Mutating a minibinder against a bacterial DUF1801 domain-containing protein

The target is a DUF1801 domain-containing protein from bacteria.

Target sequence: MSEYIAIFPAPVRAKLKKIRAIVRKNAPGALEKMSYGMPAYSLNGVLVYFNAFEKHIGIYIMPSAITHFQKEIAGYSTSKGTIRLPLEGRLPEGLIARIVRFRVKENAAKKNQSAASYHRAKKKARKSKV

Starting binder sequence: MSLVEQLIEIIEKGEGTQEEVHEQVYQHFLDAGEPLSEEDFKLLVEAMLKKFGPDSFPETMSNIMQLEELNDFIKAQ

Co-folded model of the target and the binder:
């Protein structure tokens, strides 16, 4: 992580450090690692990635988060599951925090729901074979 | 062929847009219902990045995250 951030110019480093701090604060207990050359976080599964490019920071948050925050992110360039934050101007720290908290809740809910659905499907399959 | 080899074949031989190829990869992975090891998942990611990453890195990373989420779900069964 620190080695990754150190390769960037000072203004970019400051923004990357802020994003890292926001993720750590709003996803306590998330595992931080480097994956595929970029910062990666997991908590009950994959949570968020981010990476700096020449003129923007990409934050990779899943299509569900893009849909959920559609009105709040309308002013940003987006793609499937990704929001692009310009390096110019202020970092939208409050928005990033809300996105991270949403992803934390979404992962926790999906994990619990998936386990219940899996067990129900197995019980139904066994009854069909009897 | 192993599951990771089958998925990589779909990526390499797939026709159409990245989204169309990703849908085929995702569906095949889902239908198999078998988790990939960390090593095999890395190979899958490398194949996605090699084919699609240079032209559309943000879309490719979003698709990789969806495959990672699917793998996490399968592992949790």
């Amino acid at each position: 992580m620190s080695e990754y951030i150190a390769i960037f110019p000072a203004p970019v480093r400051a923004k990357l450090k802020k994003i890292r701090a926001i993720v750590r604060k709003n996803a306590p207990g998330a595992l931080e690692k480097m994956s595929y050359g970029m910062p990666a976080y997991s908590l009950n599964g994959v949570l968020v990635y981010f990476n700096a490019f020449e003129k923007h920071i990409g934050i990779y948050i899943m299509p569900s988060a893009i849909t959920h925050f559609q009105k709040e992110i309308a002013g940003y360039s987006t793609s499937k599951g990704t929001i692009r934050l310009p390096l110019e101007g202020r970092l939208p720290e409050g928005l990033i925090a809300r996105i991270v908290r949403f992803r934390v809740k979404e992962n926790a809910a999906k994990k619990n729901q998936s386990a219940a659905s899996y067990h129900r499907a197995k019980k139904k399959a066994r009854k069909s074979k009897v | 062929m192993s599951l990771v080899e089958q998925l990589i074949e779909i990526i390499e031989k797939g026709e159409g847009t990245q989204e169309e190829v990703h849908e085929q990869v995702y569906q095949h992975f889902l239908d198999a219902g078998e988790p990939l090891s960390e090593e095999d998942f890395k190979l899958l990611v490398e194949a996605m990045l090699k084919k699609f990453g240079p032209d559309s890195f943000p879309e490719t990373m979003s698709n990789i995250m969806q495959l990672e989420e699917l793998n996490d779900f399968i592992k949790a069964q």

All structures and binding effects here come from computed models of the complex, not from measurements.

Step 1. The binder's Glu68, in helix 4, rests against the target's Val46 and hydrogen bonds to its Tyr49. What does Glu68Met do?

Result: The variant ranks far worse than the starting design and is dropped. It cannot be placed reliably on the target. Methionine is similar in length but lacks the carboxylate, so the hydrogen bond to target Tyr49 may be important.

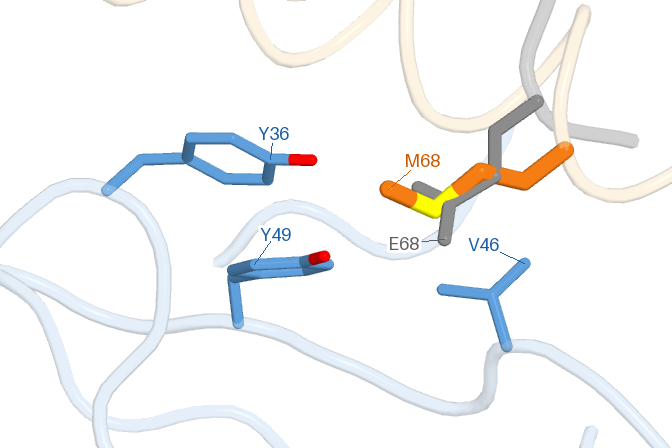
Glu68Met, with the old side chain in gray, the new one in orange and target Tyr36, Val46 and Tyr49 in blue. Here and below, any dashes link polar atoms that lie close in one sampled model; the text counts only contacts that most of the models share.

Step 2. In helix 3 of the binder, Val45 touches the target's Tyr36. How does Val45Ile fare?

Result: Predicted binding is weaker, so the starting design stays. Ile45 still meets target Tyr36, while binder Glu19 stops packing against target Lys80. A larger side chain that still branches next to the backbone may fit the ring awkwardly.

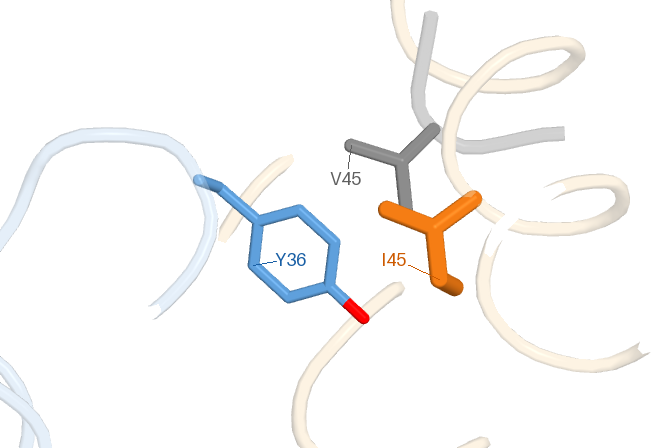
Val45Ile beside the target's Tyr36.

Step 3. Gln77, at the binder's C-terminal end, has no consistent contact with the target. What follows from Gln77Phe?

Result: The predicted effect is strongly negative, and the mutation is discarded. The model settles on no dependable binding arrangement. Since glutamine had no steady interaction to lose, the contacts do not explain the drop.

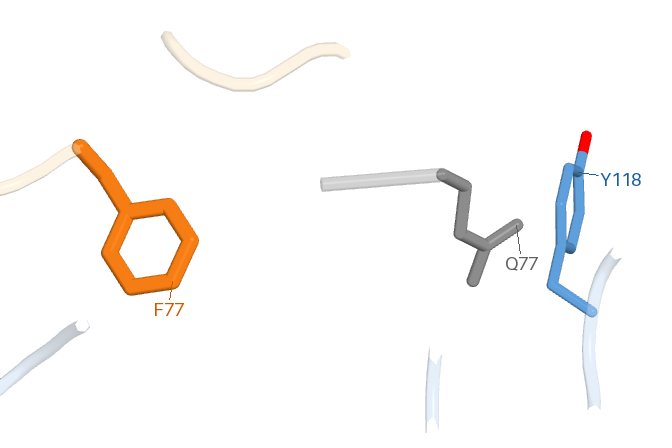
Gln77Phe overlaid on the earlier design's pose, with target Tyr36's fellow aromatic Tyr118 drawn.

Step 4. The binder's Val45 offers a small aliphatic surface to target Tyr36. What happens with Val45Phe?

Result: This variant is predicted to bind far better and becomes the best design so far. Phe45 lies against target Tyr36, now joined by binder Phe41 and Ile64, and binder Glu38 gains a salt bridge to target Lys33. Binder Glu19 loses its packing and Ser62 its hydrogen bond with target Lys80, and binder Asp72 leaves target Gly45. The new ring probably completes a hydrophobic cluster around the tyrosine that outweighs these losses.

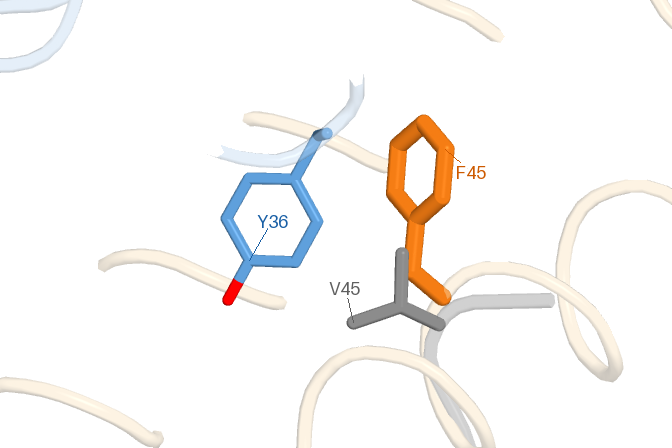
Val45Phe beside the target's Tyr36.

Step 5. Met61, in binder helix 4, sits among the target's Tyr36, Met38, Tyr49 and Tyr60. How does Met61Trp compare?

Result: It ranks far worse, with no trustworthy placement of the binder, and Met61 is kept. A flexible methionine can adapt to close neighbors, whereas a broad, rigid indole probably cannot fit among them.

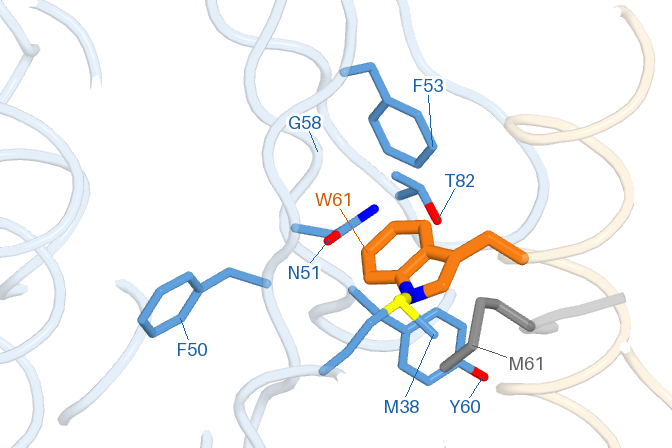
Met61Trp with target residues including Met38, Phe53 and Tyr60.

Step 6. Binder Phe57, also in helix 4, contacts target Met38, Phe53 and Tyr60. What is the effect of Phe57Trp?

Result: Predicted binding is about the same, and Phe57 stays. Trp57 keeps those partners and adds a hydrogen bond to target Tyr60, but binder Tyr26 and Phe73 lose touch with target Lys122 and Gln113, respectively. This patch seems to accept either aromatic side chain.

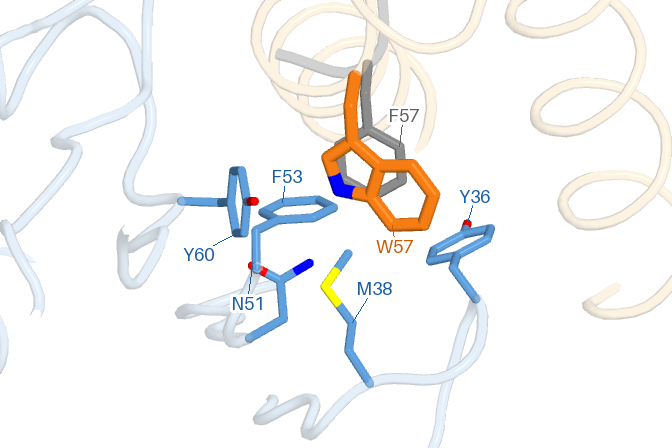
Phe57Trp with target residues including Met38, Phe53 and Tyr60.

Step 7. The binder's Glu69, in helix 4, touches target Met62, forms a salt bridge with target Lys110 and hydrogen bonds to target Tyr118. What does Glu69Met change?

Result: The ranking hardly moves, and the mutation is not adopted. Met69 retains only the contact with target Met62. Binder Pro58 and Ser62 gain hydrogen bonds to target Thr82 and Gly81, and binder Gln66 meets target Pro63, which may offset the lost polar interactions.

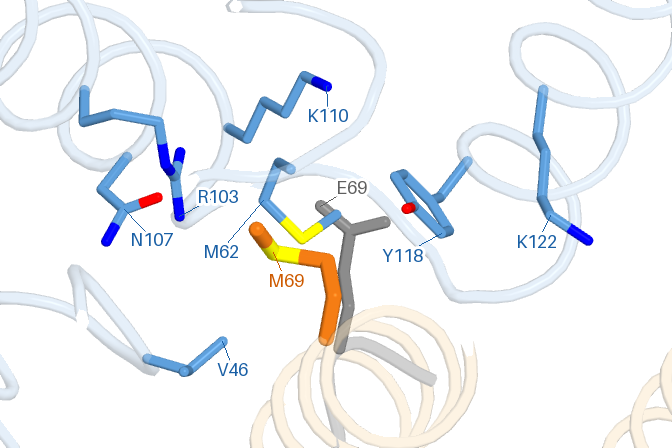
Glu69Met with target residues including Met62, Lys110 and Tyr118.

Step 8. Binder Glu69 therefore still reaches target Met62, Lys110 and Tyr118. How does Glu69Asp, with the same charge on a shorter chain, perform?

Result: It is expected to bind about equally well, and Glu69 remains. Asp69 keeps the packing with target Met62 and the salt bridge to target Lys110 but loses the hydrogen bond, while nearby contacts come and go. The position appears fairly tolerant.

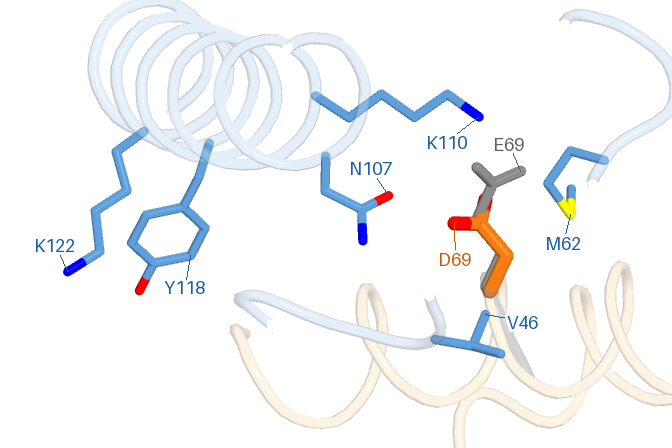
Glu69Asp with target residues including Met62, Lys110 and Tyr118.

Step 9. The binder's Phe45 lies against target Tyr36. What comes of Phe45Asp?

Result: Predicted binding is far weaker, so Phe45 is retained. No convincing complex emerges. A short, charged side chain likely breaks up the hydrophobic cluster around the tyrosine and is costly to bury there.

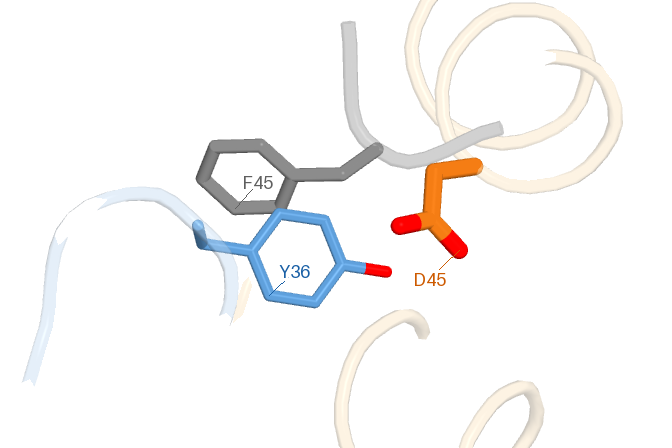
Phe45Asp beside the target's Tyr36.

Step 10. Binder Phe41, in helix 3, touches target Tyr36, and binder Phe73, in helix 4, touches target Lys110, Gln113, Ala115 and Tyr118. How does Phe41Tyr + Phe73Tyr rank?

Result: The pair ranks worse and is set aside. Tyr41 still meets target Tyr36, but Tyr73 keeps only target Lys110 and Tyr118, and binder Tyr26 leaves target Lys122. Neither added hydroxyl finds a hydrogen bond on the target, so the extra polarity may go unrewarded. Either mutation could be responsible.

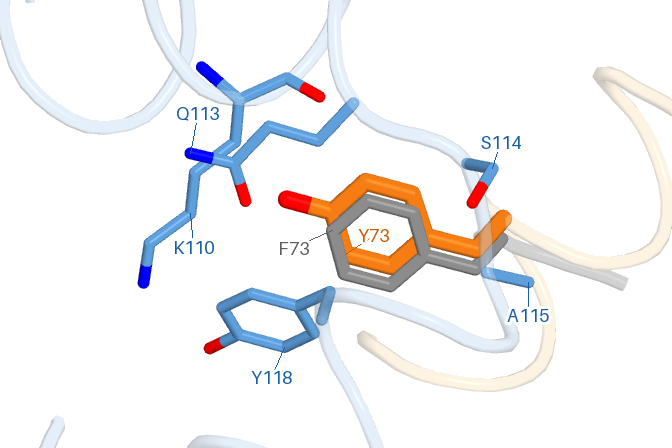
Phe73Tyr with target residues including Lys110, Gln113, Ala115 and Tyr118.

Step 11. Lys42, in binder helix 3, only grazes target Tyr36, while binder Phe73 lies along target Lys110, Gln113, Ala115 and Tyr118. What does Lys42Glu + Phe73Met do?

Result: The predicted effect is positive, and both mutations enter the best design so far. Glu42 packs against target Tyr36 and hydrogen bonds to its backbone. Met73 contacts target Ser117 and Tyr118, and binder Leu30 and Ile74 also reach that tyrosine. Binder Leu30 trades target His119 for Ala121, and binder Tyr26 leaves target Lys122. The gain could come from the hydrogen bond, the repacking or both.

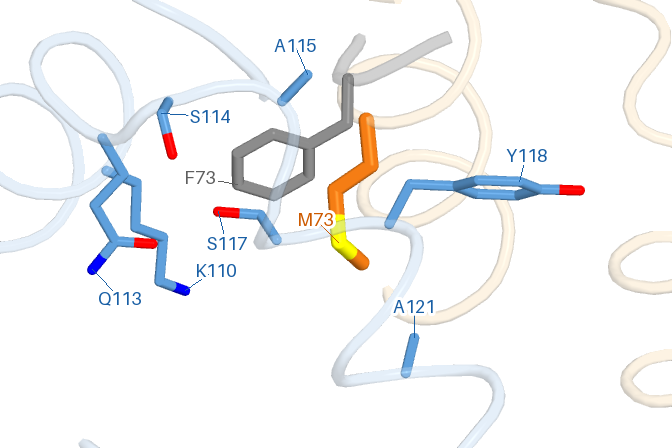
Phe73Met with target residues including Lys110, Ser117 and Tyr118.

Step 12. Pro58, in binder helix 4, rests on target Thr82. What happens with Pro58Ala?

Result: The variant is expected to be a stronger binder, and Ala58 is carried forward. It keeps the contact with target Thr82, while binder Ala76 reaches target Ser114 and binder Met65 leaves target Met62. Alanine restores a backbone NH and favors helices, so the benefit may lie in the shape or stability of helix 4.

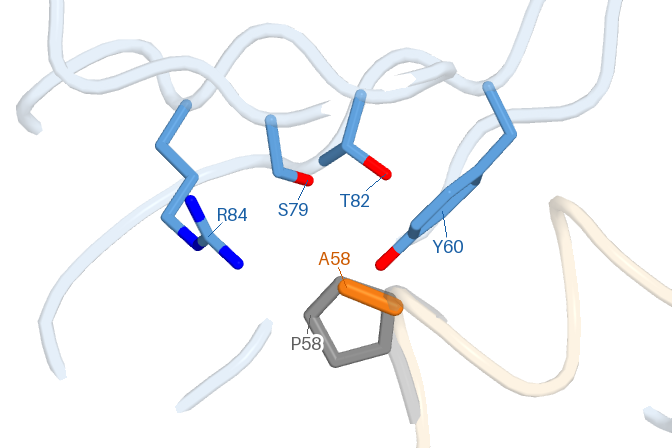
Pro58Ala with target Tyr60, Ser79, Thr82 and Arg84.

Step 13. Gln27, in binder helix 2, makes only glancing contact with target Ala125 and Lys129. How does Gln27Trp fare?

Result: It ranks about level with the best design so far and is not kept. Trp27 leans on target Ala125, binder Met65 regains target Met62, and binder Ala76 loses target Ser114. A large ring against a small alanine at the rim probably adds little.

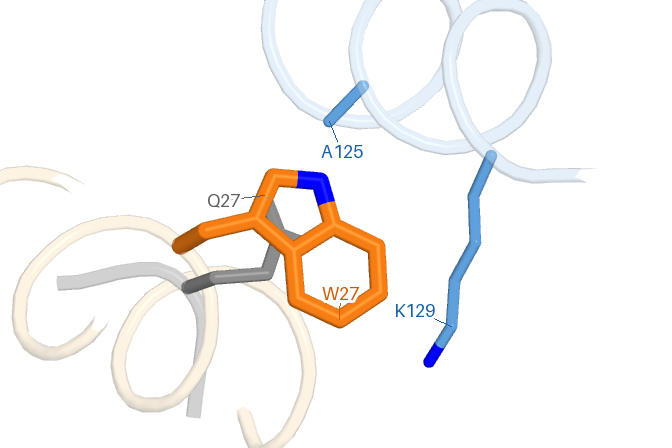
Gln27Trp near target Ala125 and Lys129.

Step 14. Binder Glu68 now hydrogen bonds to the target's Tyr36 and Tyr49 and packs against its Tyr36 and Val46. What is the effect of Glu68Ala?

Result: The design is predicted to bind worse, and Glu68 stays. Ala68 only brushes target Val46. Losing both the hydrogen bonds and most of the packing is the likely cause.

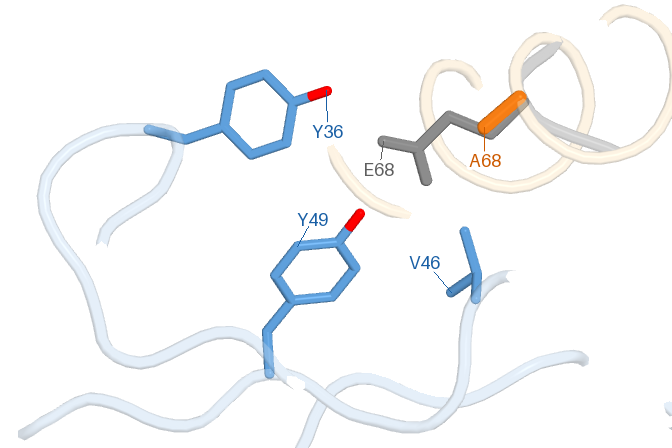
Glu68Ala with target Tyr36, Val46 and Tyr49.

Step 15. Leu70, in binder helix 4, is just within reach of target Tyr118. What follows from Leu70Pro?

Result: The variant ranks far worse and is rejected. Its position on the target is uncertain. With so little direct contact at stake, the probable cause is proline disrupting the helix that carries much of the interface.

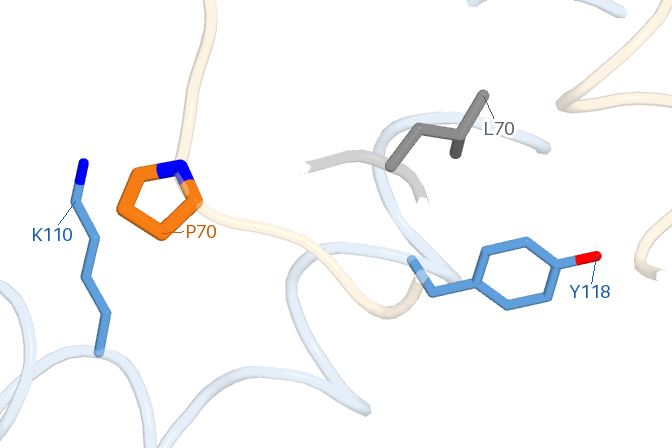
Leu70Pro overlaid on the earlier design's pose, with target Lys110 and Tyr118.

Step 16. Binder Glu38, in helix 3, forms a salt bridge with target Lys33, and binder Met73 touches target Ser117 and Tyr118. How does Glu38Trp + Met73Val compare?

Result: Predicted binding is weaker, and neither mutation is kept. Trp38 scarcely reaches target Lys33, and Val73 holds only target Tyr118. Binder Asp31 and Ala76 also lose target Lys129 and Ser114, though binder Met65 regains target Met62. Lost charge pairing and valine's shorter reach are both plausible causes, and this step cannot separate them.

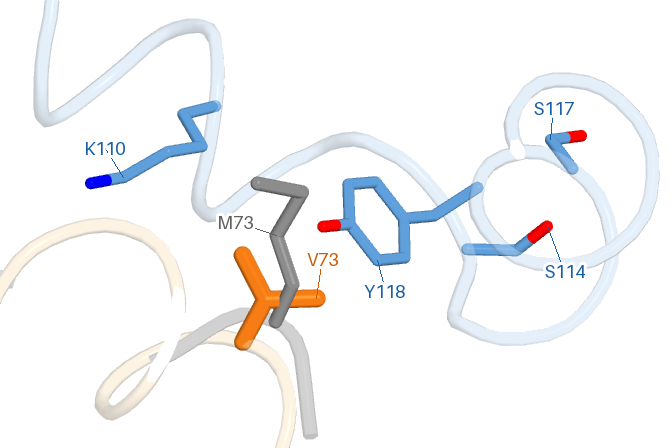
Met73Val with target Lys110, Ser114, Ser117 and Tyr118.

Step 17. Binder Glu68 still bonds to target Tyr36 and Tyr49 alongside target Val46. What does Glu68Leu do?

Result: The predicted effect is negative, so glutamate remains. Leu68 packs against target Val46, and binder Met65 again meets target Met62, but the hydrogen bonds are gone. With methionine, alanine and leucine all ranking lower, this site seems to need a polar partner for its tyrosines.

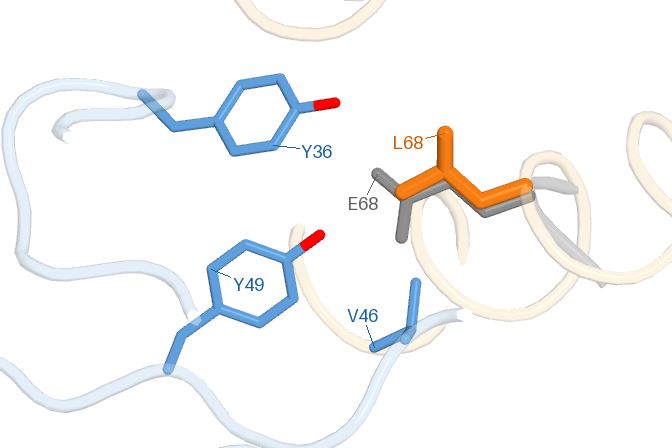
Glu68Leu with target Tyr36, Val46 and Tyr49.

Step 18. The binder's Glu38 pairs with target Lys33, and the binder's Phe57 covers target Met38, Phe53 and Tyr60. What comes of Glu38Met + Phe57Asn?

Result: This is expected to be a weaker binder and is dropped. The new methionine gives up the salt bridge and touches target Tyr36. Asn57 keeps target Phe53 and hydrogen bonds to target Tyr60, but loses the ring's other packing. Binder Glu19, Ser62 and Asn63 gain contacts with target Lys80, apparently too little to compensate. Either mutation, or both, may cause the decline.

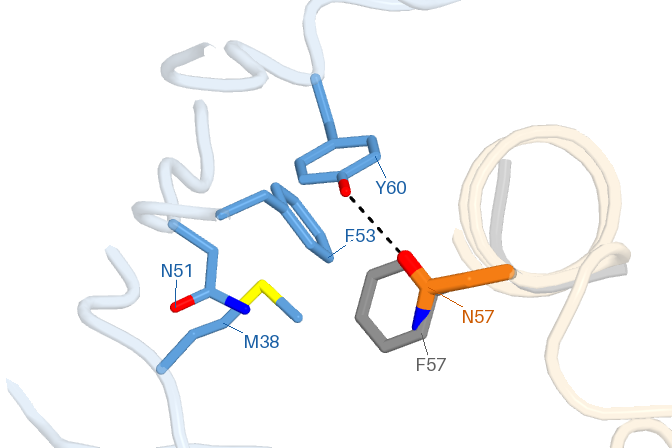
Phe57Asn with target Met38, Asn51, Phe53 and Tyr60.

Step 19. Asp31, in binder helix 2, forms a salt bridge with target Lys129. How does Asp31Asn rank?

Result: It ranks about the same, and Asp31 is kept. Asn31 exchanges the salt bridge for a backbone hydrogen bond with target Lys122, which suggests that this outlying charge pair is replaceable.

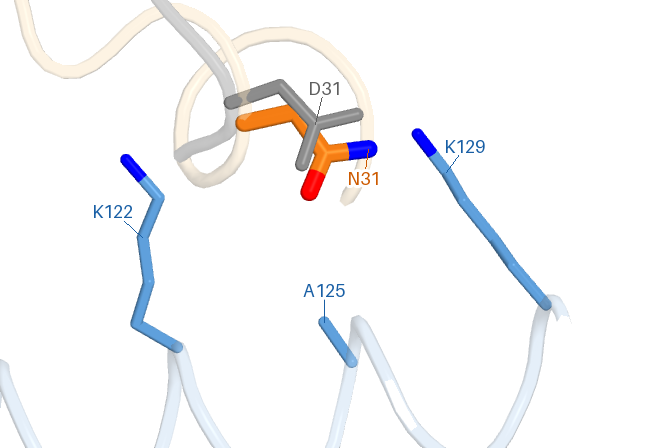
Asp31Asn with target Lys122, Ala125 and Lys129.

The best design overall carries Lys42Glu + Val45Phe + Pro58Ala + Phe73Met. It is predicted to bind far better than the starting design, and its interface is modelled with confidence.

Final binder sequence: MSLVEQLIEIIEKGEGTQEEVHEQVYQHFLDAGEPLSEEDFELLFEAMLKKFGPDSFAETMSNIMQLEELNDMIKAQ

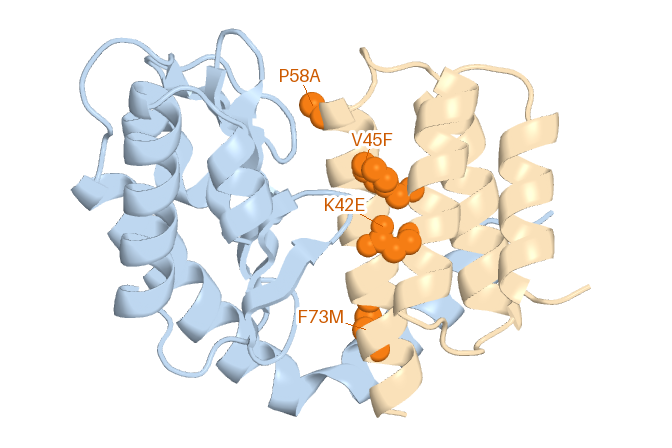
The whole final complex, with the target in pale blue, the binder in pale orange and the side chains that differ from the start as orange spheres.

The predictions favor a binder that surrounds the target's Tyr36. Phenylalanine at binder position 45 gives the largest gain, supported by binder Phe41, Glu42 and Ile64. On binder helix 4, they favor flexible Met61 and Met65 against the patch around target Tyr49 and Tyr60, an aromatic ring at 57, alanine over proline at 58, and glutamate at 68 to hydrogen bond with target Tyr36 and Tyr49.

A second hydrophobic group, binder Leu30, Met73 and Ile74, gathers around target Tyr118, although Met73 is favored only as tested together with Glu42. Binder Glu38 seems worth keeping opposite target Lys33, again on evidence from paired mutations. Binder positions 27, 31 and 69 accept the substitutions tried with little predicted change.

The predictions argue against giving the binder aspartate or isoleucine at 45, tryptophan at 61, a nonpolar side chain at 68, proline at 70 or phenylalanine at 77.